The surface that the binder covered on its target, a DUF192 domain-containing protein from Myxococcia, comprised an exposed β-strand rich in aromatic residues, the loops at either end of it, and a short neighbouring helix. All the structures and binding effects described here were computed, and none was measured.

Target sequence: MKRGRIPCFTLMTALLVLACSNADSEPPPDAWVEIESKRIAVELAETPADQAKGLGYREDLPWNTGMYFTYDRPAFYSFWMKGMRFPIDIVWIRAGRIVDLHRDVPFEPGGNGPTLQPREIIDAVLEVPAGYAAANGWRIGNRVRLDRPNEASNPTH

Starting binder, a 64-residue miniprotein: MSAEEKVEALFDELFEIADGDFDEEDIEKMERIKKEIKEISGLDIDVKLIEKNGELYLNITFQA

Folding the sequences together gives this model.
């Protein structure tokens, strides 16, 4: 009782995509954020655990990068600077628009630093290097787009 | 239930407090929830109620 096997030759053309990526050692960003034609690579903080970690205890945040926090429920979400090692700009977002901005938020080495609260409820936050918002002329009312690459961008948590 | 699922349920419980009529027992519930999140995950948050224009809102503070 022999059933014929399909020859492997039928699948050879599907496997000839040998070098799909040549990005050496840097992983792709989780997503991109676009504001006023400026496109920024971001890490996504979508789960409560990731949101609680933020950028704390990191050594830096490279220019043209950020962290984008998303929340299922609009609320007053505040951020503290305790554990931060560099200053940031905080962009407060509601329904795809900037509703508040805190520029050049200082950190306090070995101390708590400030706690920042938006003027209204928000559903997202973008954190970028200090001075980045001013350098790009960002203002309250600017549109914010989150551009997710494909459905594999955040499969965990 | 996984640790992540437990933490997410604790955040849901916080928002249920915010959606309801606040009473004094809710202050102790919020402190319990904050403690449980810390015990399960090691994550620090702060939780309090704030008043704006005579209405109470939940304020959750995260690490920047």
């Amino acid at each position: 009782m022999k059933r014929g096997r399909i020859p492997c030759f039928t699948l050879m053309t599907a496997l000839l995509v040998l070098a799909c990526s040549n990005a050496d050692s840097e992983p792709p960003p989780d997503a991109w954020v676009e504001i006023e034609s400026k496109r920024i690579a971001v890490e996504l903080a979508e789960t409560p655990a990731d949101q609680a970690k933020g950028l704390g205890y990191r050594e830096d945040l490279p220019w043209n990068t950020g962290m984008y926090f998303t929340y299922d429920r609009p609320a007053f979400y505040s951020f503290w600077m305790k554990g931060m090692r560099f200053p940031i700009d905080i962009v407060w977002i509601r329904a795809g628009r900037i509703v508040d901005l805190h520029r050049d938020v200082p950190f306090e080495p070995g101390g708590n630093g400030p706690t920042l609260q938006p003027r209204e409820i928000i559903d997202a936050v973008l954190e970028v290097p200090a001075g980045y918002a001013a350098a790009n002329g960002w203002r309250i009312g600017n549109r914010v787009r989150l551009d997710r690459p494909n459905e594999a961008s955040n499969p965990t948590h | 239930m996984s640790a992540e699922e437990k933490v997410e349920a604790l955040f849901d419980e916080l928002f249920e407090i915010a959606d309801g009529d606040f009473d004094e027992e809710d202050i102790e519930k919020m402190e319990r929830i904050k403690k449980e999140i810390k015990e399960i995950s090691g994550l620090d948050i702060d939780v309090k109620l704030i008043e704006k224009n005579g209405e109470l809102y939940l304020n959750i503070t995260f690490q920047a």

The binder's second strand paired with the target strand running through Phe76, Ser78 and Trp80, while its first helix lay across target Pro48, Arg73 and Tyr77. Each candidate carried mutations in the binder and was compared with the baseline, the best design up to that point.

The first candidate, p.Thr61Asn + p.Ala64Arg, ranked far lower than the starting design. Ala64, the binder's last residue, had made backbone hydrogen bonds to target Leu55 and Trp80 and nestled against Phe79 and Met84; arginine touched only Lys82. Asn61 kept target Ser78 but lost Phe79 and Trp80. Both mutations thus loosened the end of the paired strand, and either could have been responsible.

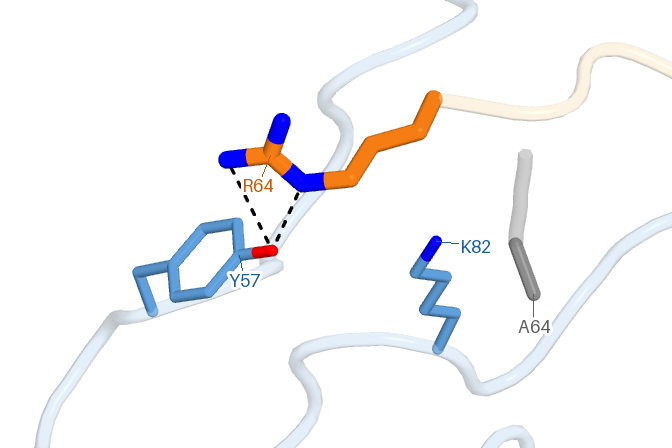
p.Ala64Arg beside target Tyr57 and Lys82, with the old binder laid onto the new pose, the old side chain gray, the new one orange and target residues blue. The close-ups each come from a single predicted structure, whose polar contacts are dashed; the text goes by what most predictions agree on, which may be fewer bonds.

With p.Glu4Tyr + p.Ala64Phe, the modelled interaction became much weaker. Binder Glu4 had only grazed target Thr47, whereas Ala64 had been closely enclosed, so a ring too large for the terminal site was a plausible cause. The complex could not be modelled reliably, however, leaving the new contacts unknown.

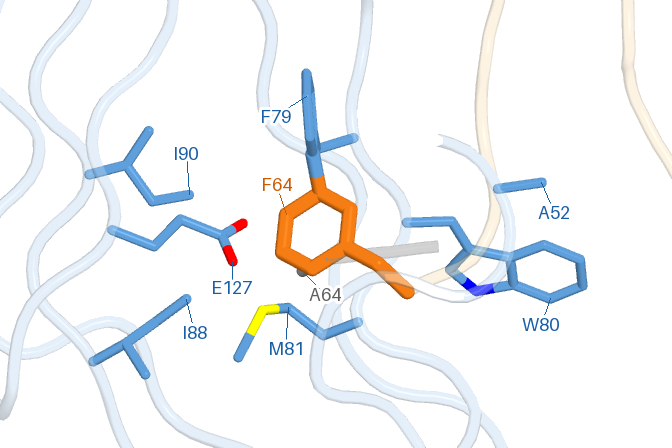
p.Ala64Phe with target residues including Phe79, Trp80, Met81 and Ile88.

The pair p.Glu4Gln + p.Phe11Ile was predicted to be tolerated, and the baseline stood. In the binder's first helix, Gln4 settled against target Thr47. Ile11 gave up the phenylalanine's contact with target Pro48, but binder Val7 moved against that proline, perhaps compensating.

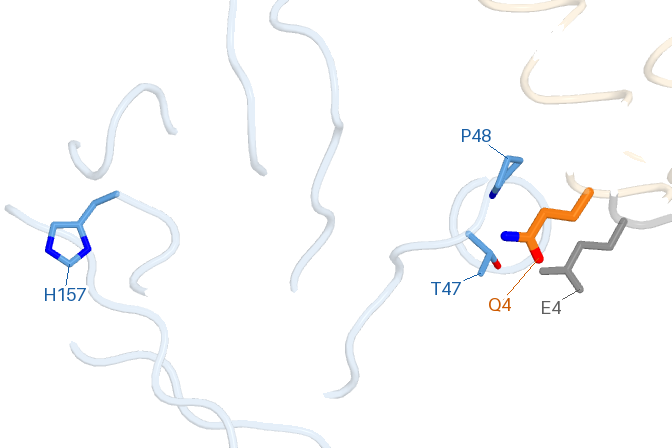
p.Glu4Gln near target Thr47, Pro48 and His157.

Predicted affinity decreased with p.Asp19Tyr + p.Gln63Asp. Binder residue 19 exchanged its salt bridge to target Arg73 for contact with that side chain and a hydrogen bond to the Pro74 backbone. On the second strand, Asp63 bonded to target Ala52 and Trp80 but lost the glutamine's contacts with Lys53 and Gly56 and its hydrogen bond to the Lys82 backbone. The shorter side chain apparently could not span the same site.

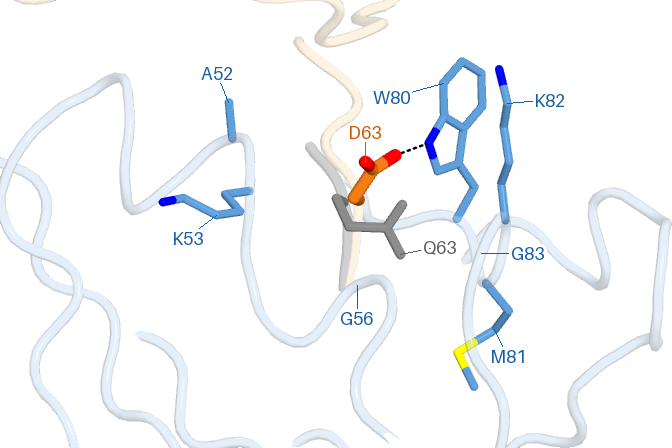
p.Gln63Asp among target Ala52, Lys53, Gly56, Trp80 and Lys82.

Next, p.Tyr57Asp + p.Leu58Tyr ranked lower. Binder Tyr57 had rested against target Phe76, and Leu58 had brushed Ala75 and Phe76; neither replacement held a lasting contact. Binder Ile60 also lost its backbone bond to target Ser78, suggesting that the strand pairing had begun to fray.

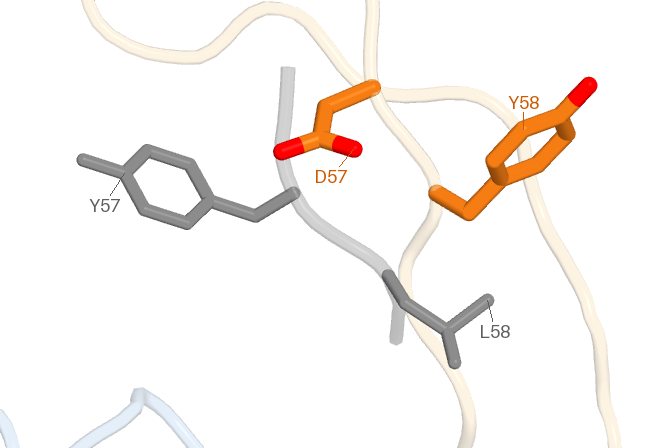
p.Tyr57Asp + p.Leu58Tyr, with the old binder laid onto the new pose and no target residue near enough to draw.

The candidate p.Glu4Pro + p.Ile50Met left predicted affinity essentially unchanged and was not retained. Pro4 shed a marginal contact with target Thr47. Met50, on the binder's first strand, left target Phe76 and only skimmed Gln117, but binder Tyr57 and Asn59 gained hydrogen bonds to that glutamine, possibly offsetting the loss.

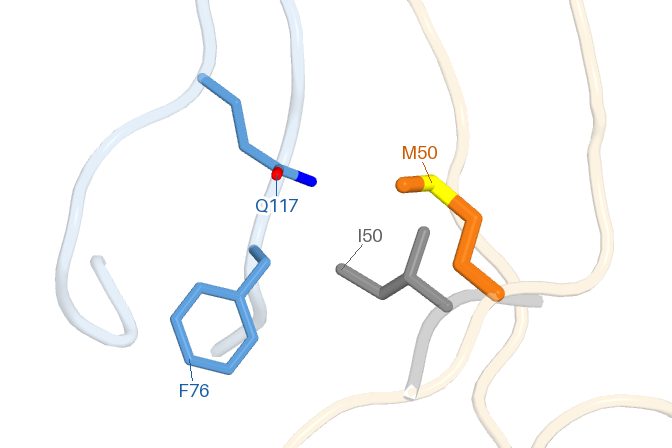
p.Ile50Met beside target Phe76 and Gln117.

The combination p.Asp46Tyr + p.Gln63Leu was predicted to be damaging. Tyr46, on the first strand, made fuller contact with target Trp80, but binder Asp44 and Thr61 lost theirs. Leu63 touched target Trp80 and Lys82, yet its hydrocarbon side chain could not reproduce the glutamine's hydrogen bond to the Lys82 backbone.

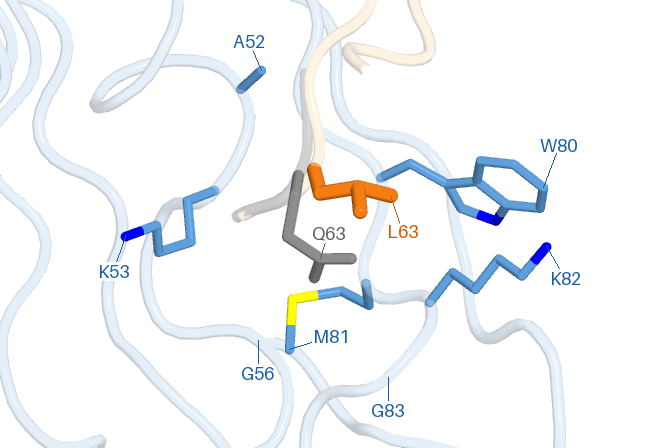
p.Gln63Leu amid target Lys53, Gly56, Trp80 and Lys82.

For p.Leu43Phe + p.Phe62Leu, the ranking hardly moved, and the baseline remained. Phe43, in a binder loop, still met target Ala52 and Lys53 but no longer Ala49. Leu62 kept only Tyr71 from the phenylalanine's broad set of target neighbours, while preserving the backbone bonds to Ser78 and Trp80. Those bonds may have mattered more than the ring.

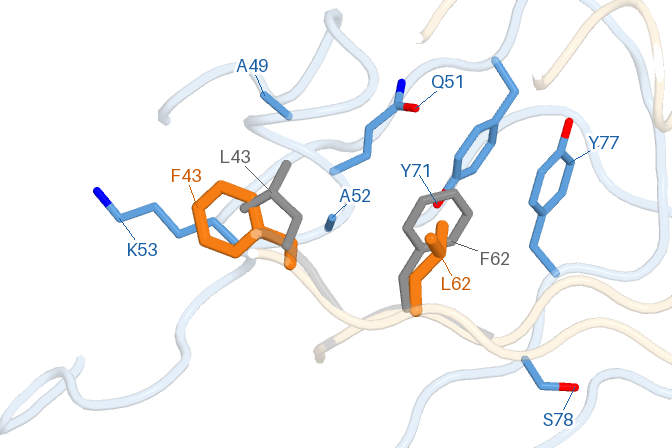
p.Leu43Phe + p.Phe62Leu with target residues including Ala49, Ala52, Tyr71 and Tyr77.

The modelled interaction weakened with p.Lys52Asn + p.Ile60Met. Binder Asn52 still touched target Phe76, and Met60 retained both the backbone bonds to Phe76 and Ser78 and the contact with Tyr77. The contacts offered no explanation for the decline.

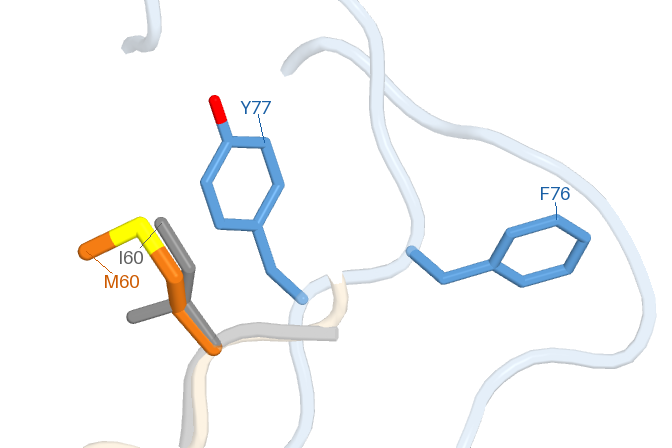
p.Ile60Met next to target Phe76 and Tyr77.

The candidate p.Phe11Ile + p.Phe15His ranked higher and became the baseline. Ile11 remained against target Pro48. Binder Phe15 had simply leaned on target Arg73 and Tyr77, whereas histidine kept the arginine contact and hydrogen-bonded to the tyrosine. Binder Leu58 also gained a backbone bond to target Phe76. Because p.Phe11Ile had earlier been neutral with another partner, the polar ring of His15 seemed the likelier contributor, although it was never tested alone.

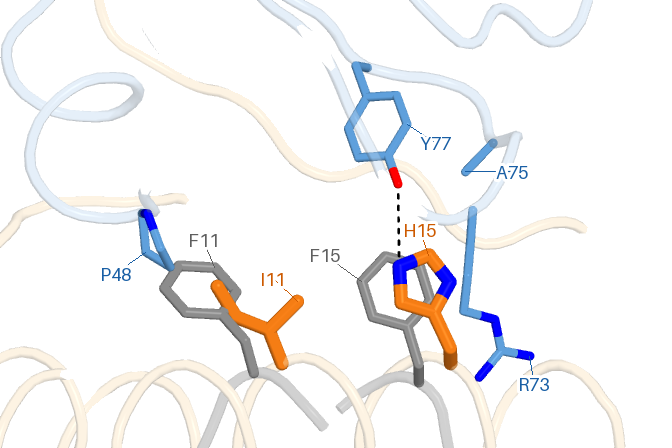
p.Phe11Ile + p.Phe15His facing target Pro48, Arg73, Ala75 and Tyr77.

Against this baseline, p.Lys52Arg + p.Gln63Phe decreased predicted affinity. Binder Arg52 added a hydrogen bond to target Gln117. Phe63, however, touched only target Trp80, giving up Lys53, Gly56 and the glutamine's hydrogen bonds, and binder Thr61 lost Phe79 and Trp80. A nonpolar ring appeared poorly suited to a site offering polar backbone groups.

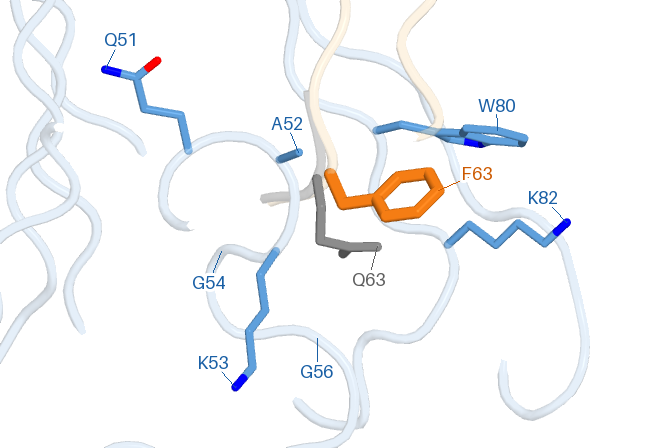
p.Gln63Phe near target Lys53, Gly56, Trp80 and Lys82.

The pair p.Leu43Val + p.Ala64Tyr was predicted to be severely damaging. Val43 preserved the leucine's contacts with target Ala49 and Ala52. Tyr64 lost the terminal backbone bonds, left the Phe79 and Met84 site, and lay against target Ala52 and Tyr57 instead. As with arginine and phenylalanine, the simplest inference was that a large side chain did not fit where alanine had.

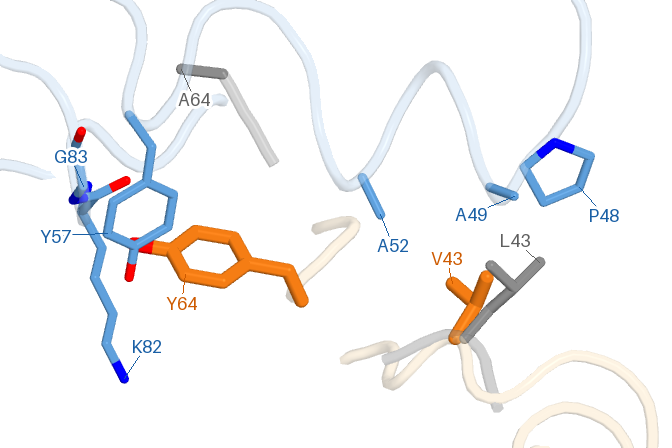
p.Leu43Val + p.Ala64Tyr near target Ala49, Ala52, Tyr57 and Lys82, with the old binder laid onto the new pose.

With p.Asp12Glu + p.Ile50Asp, the design ranked lower, even though the longer Glu12 reached target Arg73 to form a salt bridge. Asp50 withdrew from target Phe76, and binder Leu58 and Ile60 lost their backbone bonds to that residue. Methionine had left Phe76 without a penalty, so the likelier problem was a charge beside the aromatic ring and the accompanying disturbance of the strands.

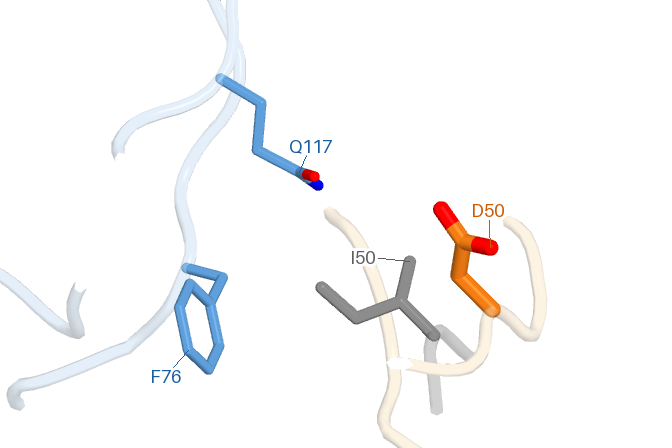
p.Ile50Asp beside target Phe76 and Gln117.

The modelled interaction also grew weaker with p.Asp19Tyr + p.Gln63Tyr. Tyr19 forfeited the salt bridge to target Arg73 and hydrogen-bonded to Tyr77, while binder His15 lost its hold on both, as though displaced. Tyr63 found several target neighbours but, like the other replacements there, lacked the Gly56 contact and the hydrogen bond to the Lys82 backbone.

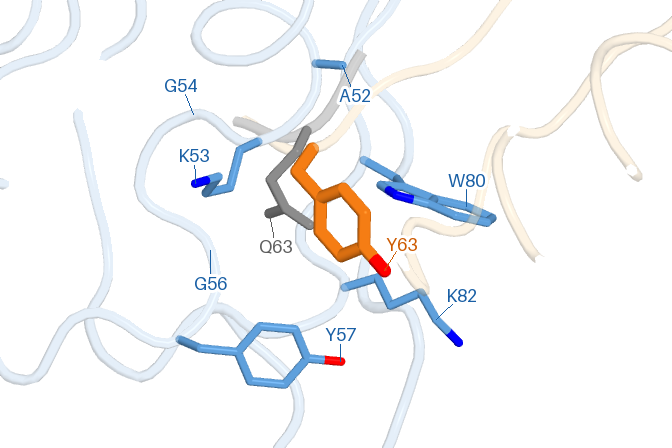
p.Gln63Tyr among target Ala52, Lys53, Tyr57, Trp80 and Lys82.

Predicted affinity increased with p.Glu16Asp + p.Leu43Ile, and both were carried forward. Binder Glu16 had scarcely reached target Arg73, but Asp16 formed a salt bridge with it, as did binder Asp12, surrounding the positive charge with carboxylates. The branched Ile43 added target Pro48 to its contacts with Ala49 and Ala52. Either the charge pairing or the extra nonpolar contact could have supplied the gain.

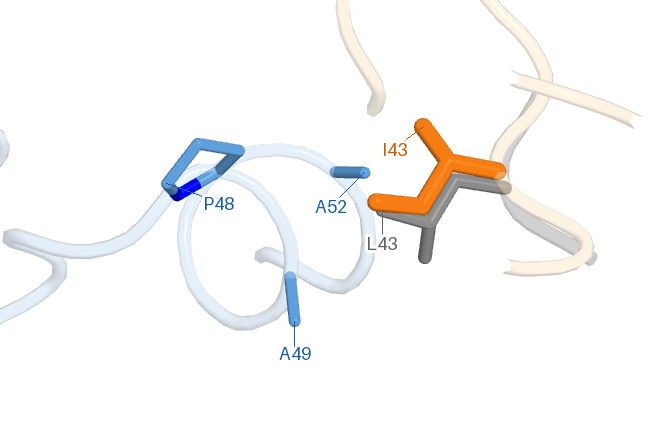
p.Leu43Ile against target Pro48, Ala49 and Ala52.

The candidate p.Glu25Asp + p.Ile60Leu was predicted to be advantageous and became the baseline. Residue 25, in the binder's second helix, lay away from the target in both forms. Leu60 made the same backbone bonds and Tyr77 contact as isoleucine, while binder Phe62 lost touch with target Tyr71. A subtle improvement in shape was possible, but the contacts did not account for the result.

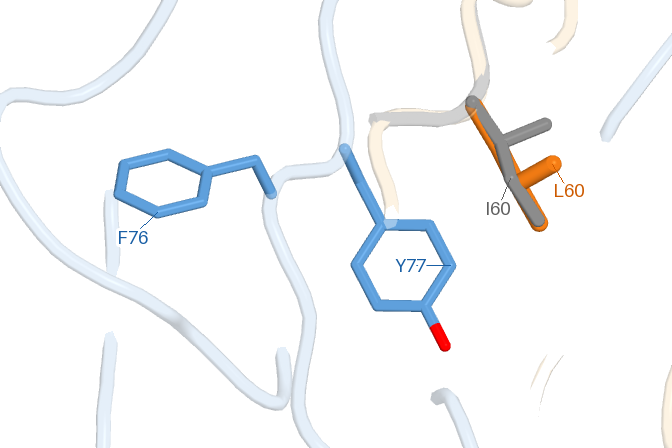
p.Ile60Leu next to target Phe76 and Tyr77.

Introducing p.Phe22Tyr + p.Leu56Phe made no appreciable difference to the ranking, and neither was kept. These binder positions, in a loop and on the second strand, had no persistent target contact before or after, although binder Phe62 regained contact with target Phe79.

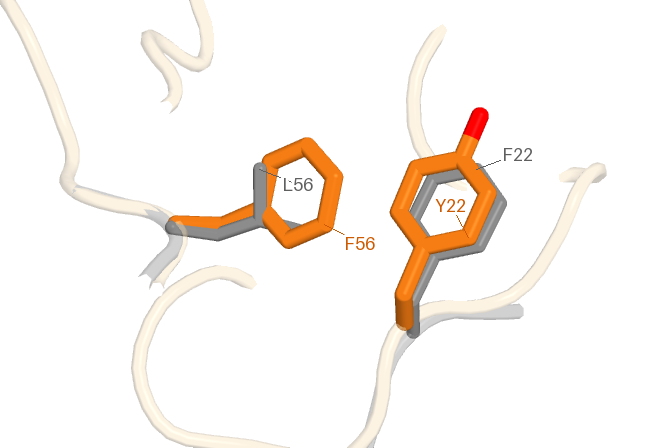
p.Phe22Tyr + p.Leu56Phe, with no target residue close enough to be shown.

The pair p.Ser2Thr + p.Glu13Gln was predicted to be tolerated, leaving the baseline in place. Neither the position near the binder's amino terminus nor the one on its first helix engaged the target in either form, consistent with their indifference to these conservative changes.

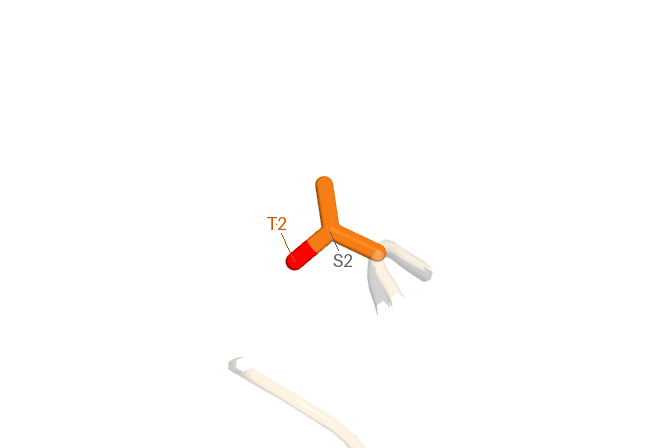
p.Ser2Thr, with no target residue within drawing range.

The double reversion p.His15Phe + p.Leu60Ile sharply decreased predicted affinity. Phe15 touched target Arg73, Ala75 and Tyr77 but could not form the histidine's hydrogen bond. Binder Asp12 lost its bonds to Arg73, and Ile43 lost Pro48, while Ile60 made the same contacts as leucine. This suggested that His15 supported the polar network around the arginine, though its share could not be separated from that of Leu60.

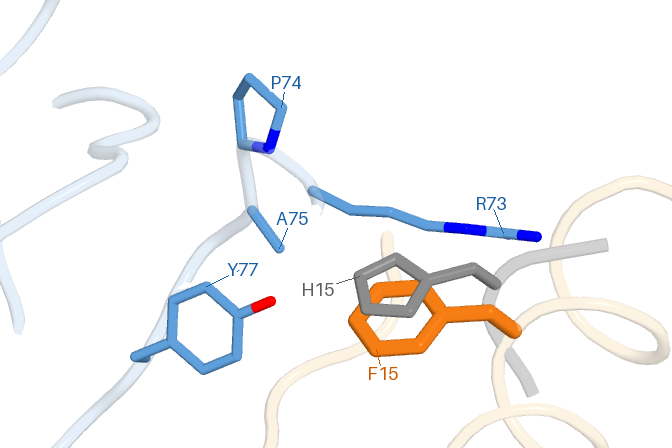
p.His15Phe beside target Arg73, Pro74, Ala75 and Tyr77.

The best design overall carried p.Phe11Ile + p.Phe15His + p.Glu16Asp + p.Glu25Asp + p.Leu43Ile + p.Ile60Leu. It ranked far higher than the starting binder, and its interface was predicted with confidence.

Final sequence: MSAEEKVEALIDELHDIADGDFDEDDIEKMERIKKEIKEISGIDIDVKLIEKNGELYLNLTFQA

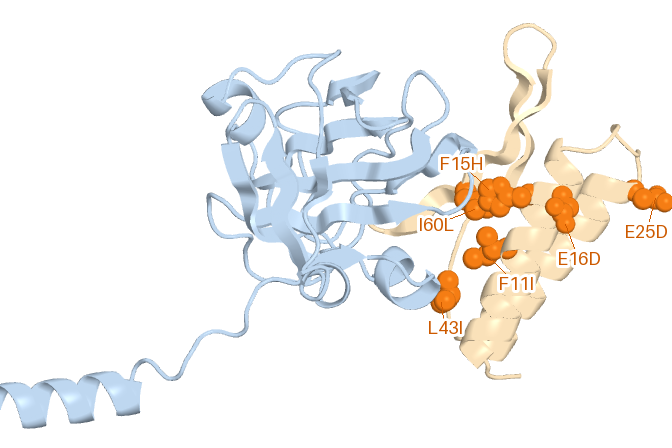
The whole final complex, with the target pale blue, the binder pale orange and the side chains that differ from the start as orange spheres.

Taken together, the predictions favored a binder that kept its backbone paired with target Phe76, Ser78 and Trp80 through positions 58, 60, 62 and 64. Along that strand they favored Tyr57 against target Phe76, leucine at 60, Thr61 beside target Trp80, and a hydrophobic residue at 62, where leucine was tolerated. The tip appeared most demanding, calling for glutamine at 63 to reach the target Lys82 backbone and a small alanine at 64.

Elsewhere, the predictions favored aspartates at binder positions 12, 16 and 19 around target Arg73, histidine at 15 to hydrogen-bond with target Tyr77, and aliphatic side chains at 11 and 43 against the Pro48 end of the target helix. Since mutations came in pairs, these individual preferences remained inferences. The changes to avoid were bulk at 64, replacement of Gln63, tyrosine at 19, and aspartate at 50 or 57 beside target Phe76, even when a candidate gained contacts elsewhere.